# Binding the helix and loops of a peptidoglycan binding-like domain

The surface covered by the binder combines a helical patch, where an exposed phenylalanine sits among charged side chains, with loops rich in aromatic and polar residues. It belongs to a peptidoglycan binding-like domain-containing protein from a Verrucomicrobiota bacterium. Every structure and binding effect described here is computed, not measured.

Target sequence: MDAFHRHRHEWHDRDWWHNHCDTIVFVTTGYYFLDGSYWYPAFGYDPLNSYYDYDGPIYTYGNLLPDEVIANVQVALQNAGYYFGQITGSLSFDTRAALANFQRDYGLEITGAIDEATVGTLGLSQSDSEFQTDSQF

Starting minibinder, 69 residues: MDALEATWAFYEEWFRERRESPPPRVALASSERDYREAVEYAEREGSPRVEELLRRLRRLYEEVRRRAQ

The binder's helix 1 lays T7, W8 and Y11 against target F93, with F10 beside target Y54 and R96. Helix 2 meets the same F93 ring through A38 and Y41. Binder E17 and R44 form salt bridges with target R8 and D94, respectively. Each round modifies the incumbent, the best design so far.

## The helical patch and neighbouring loops

Round 1 tries F10→H + Y11→N + V26→S, and predicted affinity decreases. Originally both rings lie against target R96, Y11 also hydrogen-bonds to it, and V26 touches target P47. The variant cannot be placed reliably. Losing nonpolar surface is a plausible cause, though no single change can be blamed.

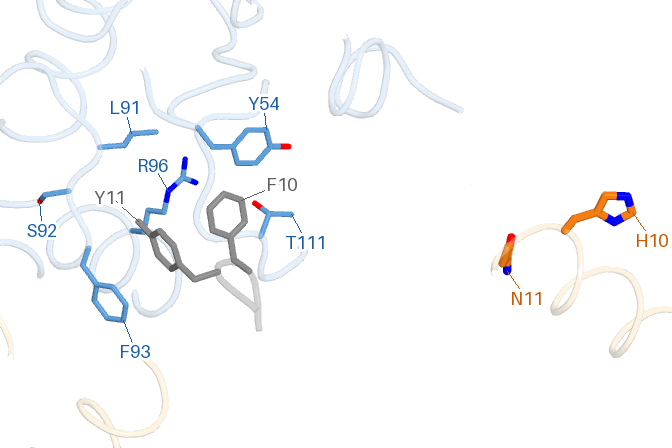
Y11→N and F10→H overlaid on the earlier pose near target Y54, F93 and R96, with old side chains gray, new ones orange and target residues blue. Throughout, dashed lines are the polar contacts of just the one model drawn; the text counts only contacts that most of the models share.

With A3→R + Y11→F + V26→I in round 2, the modelled interface improves, making this the incumbent. F11 keeps contact with target F93 and R96 but gives up tyrosine's hydrogen bond. Position 26 moves from target P47 to F43 and S50, while R3 only grazes target N101 and R104. As the binder shifts, its T7 gains a hydrogen bond to target N101. The benefit may come from this overall reseating.

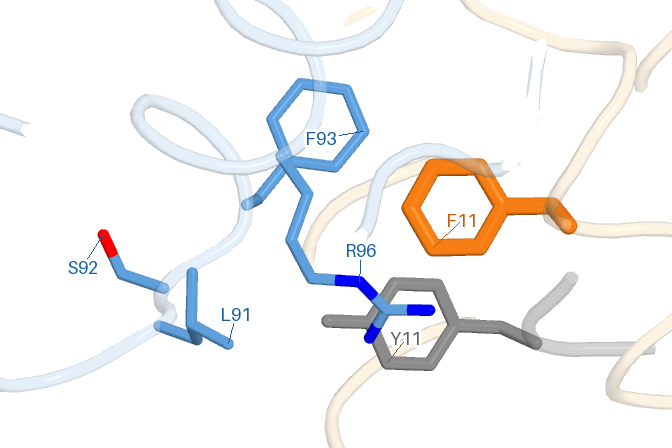
Y11→F beside target F93 and R96.

Round 3, R3→A + T7→A + I26→V, is predicted to bind worse. It reverses two recent changes and removes the threonine that touches target F93 and A97 while hydrogen-bonding to N101. No dependable pose emerges, so the cost of losing that hydroxyl remains an inference.

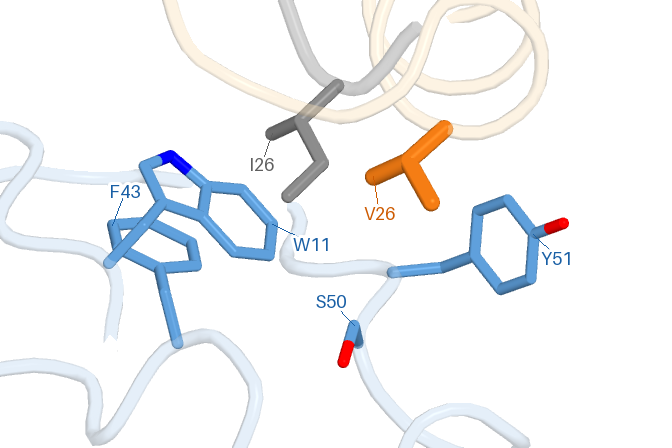
I26→V near target W11, F43 and S50.

In round 4, R3→L + E13→L + I26→L has a strongly negative predicted effect. Leucine cannot reproduce the salt bridge from binder E13 to target R8, and it branches differently from the isoleucine resting against target F43. Either could matter, but the new contacts are too uncertain to tell.

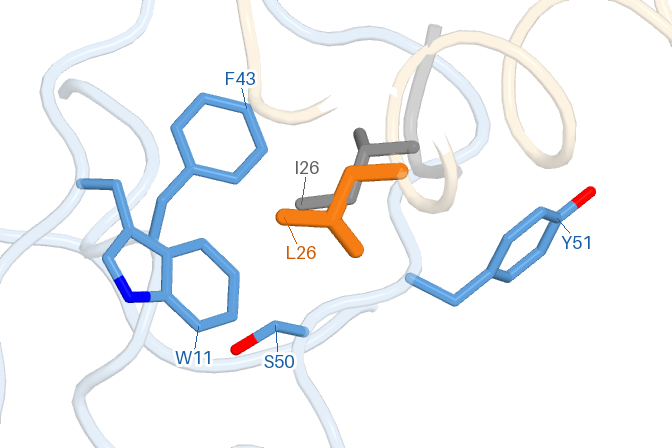
I26→L near target F43, S50 and Y51.

## Along the target's loops

Round 5 brings M1→L + E17→S + R33→G, and predicted affinity decreases sharply. In the incumbent, these positions meet target I110, R8 and D53, respectively. The variant's placement is unresolved. Serine removes the charge that pairs with target R8, and glycine tends to destabilize helices, so both attraction and shape may suffer.

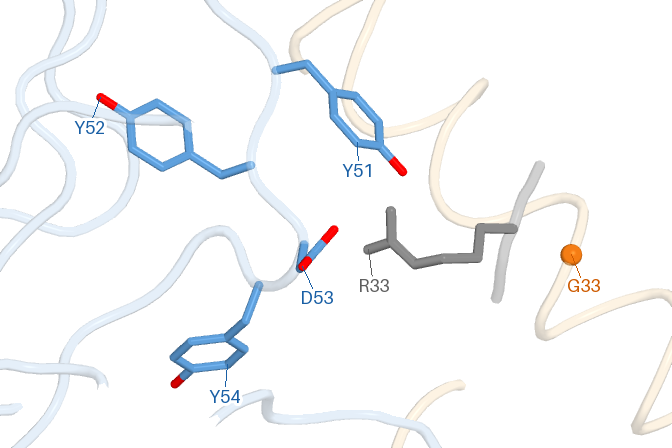
R33→G overlaid on the earlier pose beside target Y51, Y52 and D53.

F10→L + I26→R, in round 6, is predicted to diminish binding. F10 spans target R96, A100, T111 and G112, whereas L10 meets target I110 and T111. R26 stays against target F43, reaches Y51 and forms a salt bridge with D55. The binder also moves, separating its A6 from target R104. A new salt bridge does not guarantee a net gain.

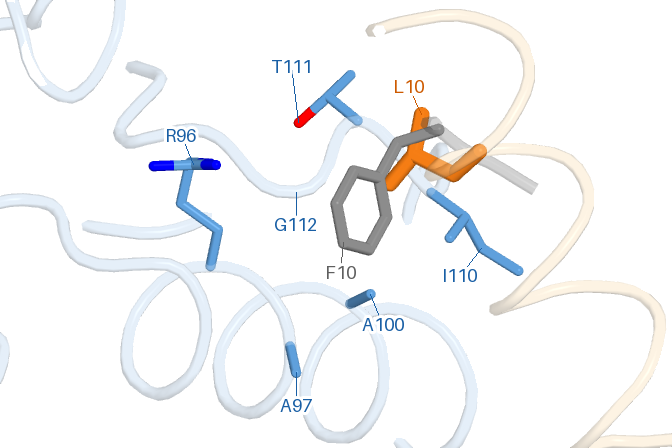
F10→L among target R96, A100, I110 and T111.

The modelled interface deteriorates with round 7's E17→Q + R25→Y. Binder E17 pairs with target R8 and touches H9, while binder R25 has no consistent partner. Neutralizing the acid is the likelier explanation, although there is no trustworthy pose to confirm it.

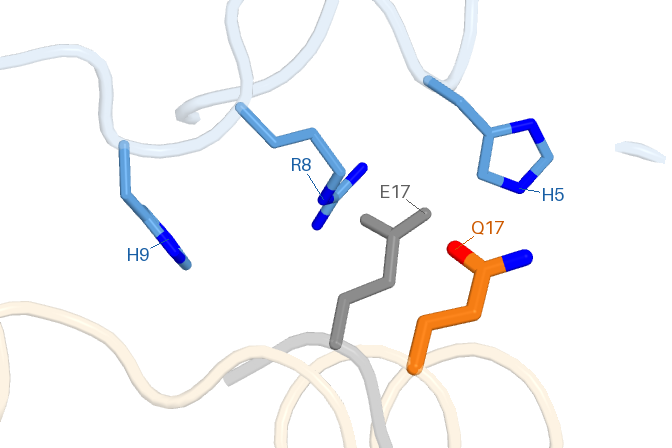
E17→Q beside target H5, R8 and H9.

Round 8 makes a single change, S30→Y, and the design is predicted to bind far worse. The serine lightly brushes target Y52 and D55. With tyrosine, the binder finds no well-defined position, which suggests that a large ring does not fit against this loop.

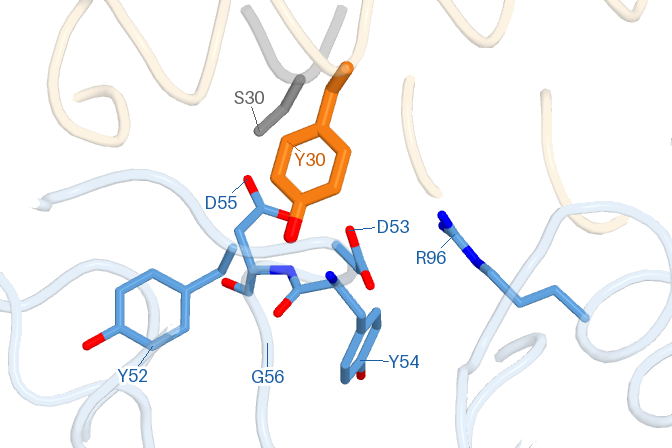
S30→Y overlaid on the earlier pose near target Y52, Y54 and D55.

For round 9, R3→A + I26→H + R33→Q, the predicted effect is strongly negative. A polar ring replaces the hydrocarbon against target F43, and the arginine beside target D53 becomes neutral. Both could weaken the hold of helix 2, but the variant's contacts cannot be assigned.

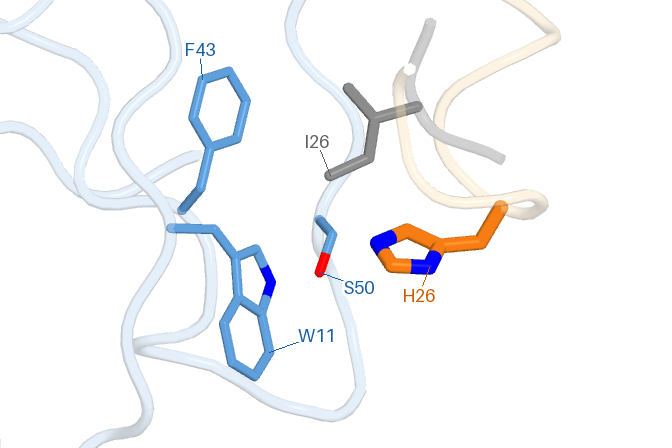
I26→H overlaid on the earlier pose near target W11, F43 and S50.

## The middle of helix 1 and its surroundings

Round 10 tests F10→V alone. Predicted affinity increases greatly, and the variant becomes the incumbent. Valine gives up target R96 and A100, keeps T111 and G112, and adds I110. A compact, beta-branched side chain apparently suits this loop better than a ring. Leucine reaches part of the same surface in round 6, but it is longer and comes with I26→R, so that result does not isolate position 10.

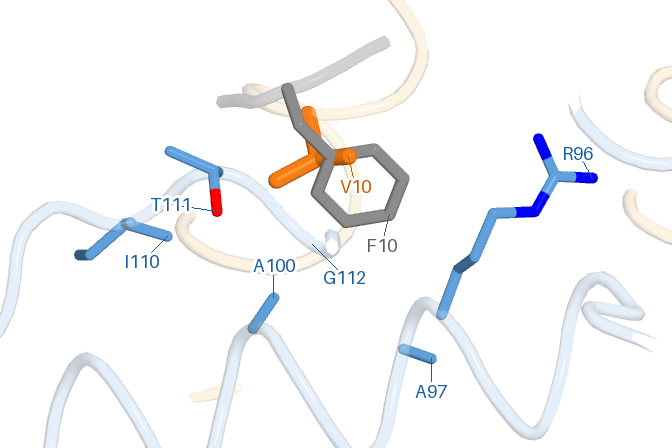
F10→V beside target I110, T111 and G112.

W14→L + E17→D is predicted to boost binding in round 11, and both changes carry forward. W14 rests against target Y54 and G56, whereas L14 only skims target R96. D17 preserves the salt bridge to target R8 and also nestles against that residue. The shorter acid may fit more closely, or shedding tryptophan's bulk may help. The pair leaves this open.

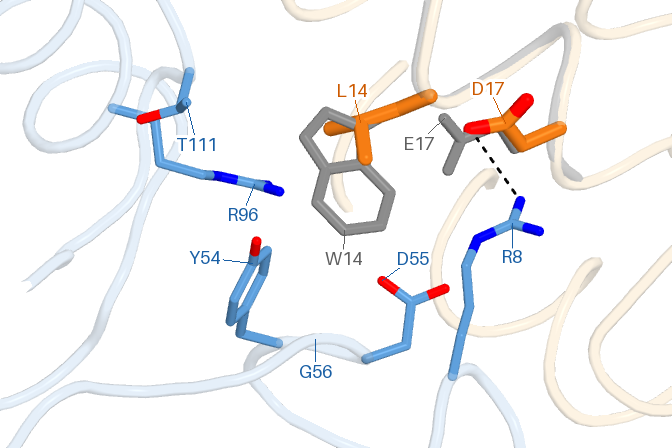
W14→L and E17→D near target R8, Y54 and R96.

Round 12 combines D17→Q + I26→F + Y41→R, and the modelled interface deteriorates markedly. Q17 touches target R8 without a salt bridge, and F26 leaves target F43 for W11. R41 keeps target F93 and adds a salt bridge to D94, but the binder shifts, and its T7 loses target A97. The new charge pair seems unable to offset the disruption elsewhere.

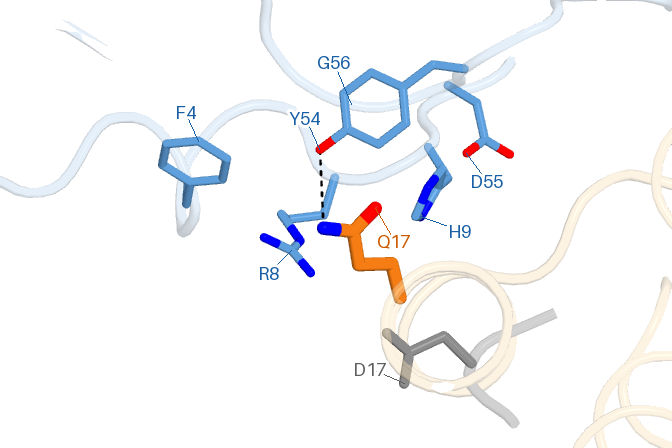
D17→Q near target R8, H9 and D55.

## Polar contacts on both helices

Predicted affinity decreases steeply with R18→H + R25→T + S30→H in round 13. Binder R18 forms a salt bridge with target D55, which H18 scarcely reaches, and T25 loses a faint contact with target S50. H30 meets target Y51 and D55 and hydrogen-bonds to the Y52 backbone, yet binder F11 and I26 lose target R96 and F43, respectively. Lost charge pairing and extra bulk at position 30 are both plausible causes.

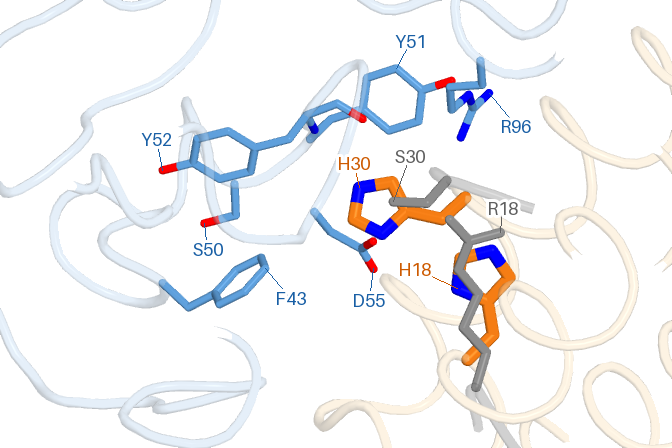
S30→H and R18→H near target Y51, Y52, D55 and R96.

Round 14's T7→V + R18→E is predicted to bind much worse. Valine retains threonine's contacts with target F93 and A97 but has no hydroxyl for N101. E18 touches target H9 and puts a negative charge near D55, replacing attraction with likely repulsion. New contacts with target W11 apparently do not compensate.

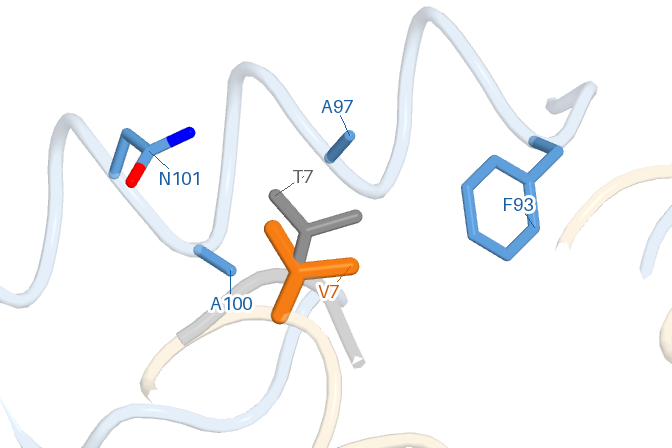
T7→V beside target F93, A97 and N101.

## The edges of the interface

In round 15, W8→Y + D17→F + R44→Q is predicted to diminish binding substantially. Binder Y8 still meets target F93. F17, however, exchanges the salt bridge with target R8 for contact with H9, and Q44 no longer engages target D94. Removing charge pairs at both ends probably matters more than the aromatic swap.

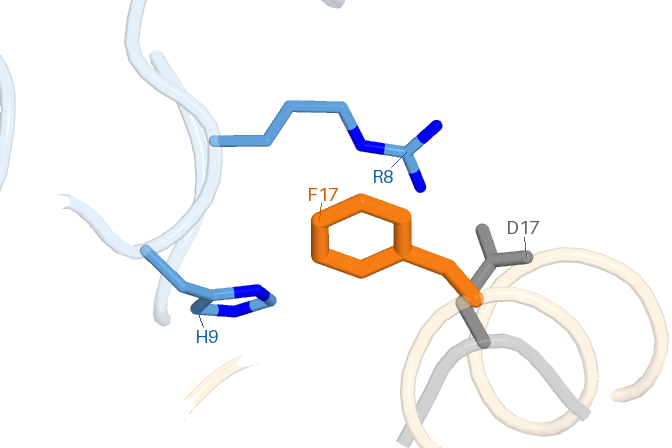
D17→F beside target R8 and H9.

Round 16 introduces E20→R + P23→S + E40→A. The predicted effect is positive, and all three changes are kept. R20 just reaches target R8, S23 trades proline's contact with target W11 for a light touch on H9, and position 40 remains without a steady partner. These local contacts do not explain the gain. It may be indirect, since binder M1, L14 and I26 now meet target R104, Y54 and H9, respectively.

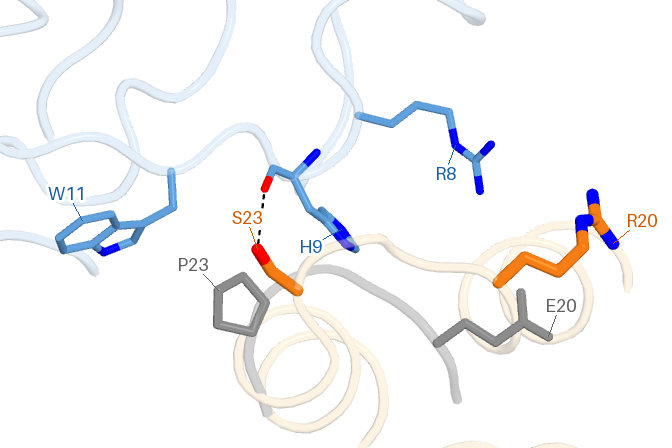
P23→S and E20→R near target R8, H9 and W11.

## The interface as a whole

The round 16 design is the best overall and is predicted to bind far better than the start. It carries A3→R + F10→V + Y11→F + W14→L + E17→D + E20→R + P23→S + V26→I + E40→A.

Final sequence: MDRLEATWAVFEELFRDRRRSPSPRIALASSERDYREAVAYAEREGSPRVEELLRRLRRLYEEVRRRAQ

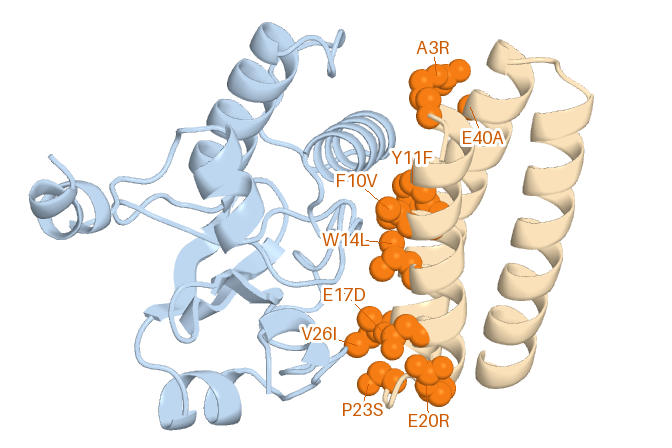
The final complex, with the target pale blue, the binder pale orange and side chains that differ from the start as orange spheres.

The predictions favor a binder that surrounds target F93 using T7, F11, A38 and Y41, with threonine also offering a hydroxyl to target N101. The clearest preferences, each isolated by a single change, concern size: valine over phenylalanine at binder position 10, against target I110 to G112, and serine over tyrosine at position 30, beside target D55.

Evidence from combined changes is less direct. It favors isoleucine at binder position 26 against target F43, and accommodates leucine at 14 beside target Y54. It also favors complementary charges: an acid at 17 for target R8, and arginines at 18 and 44 for target D55 and D94. The changes to avoid, on these predictions, are bulky rings at 10 or 30, replacements for I26, and neutralizing or reversing those charges, even when a new contact appears elsewhere.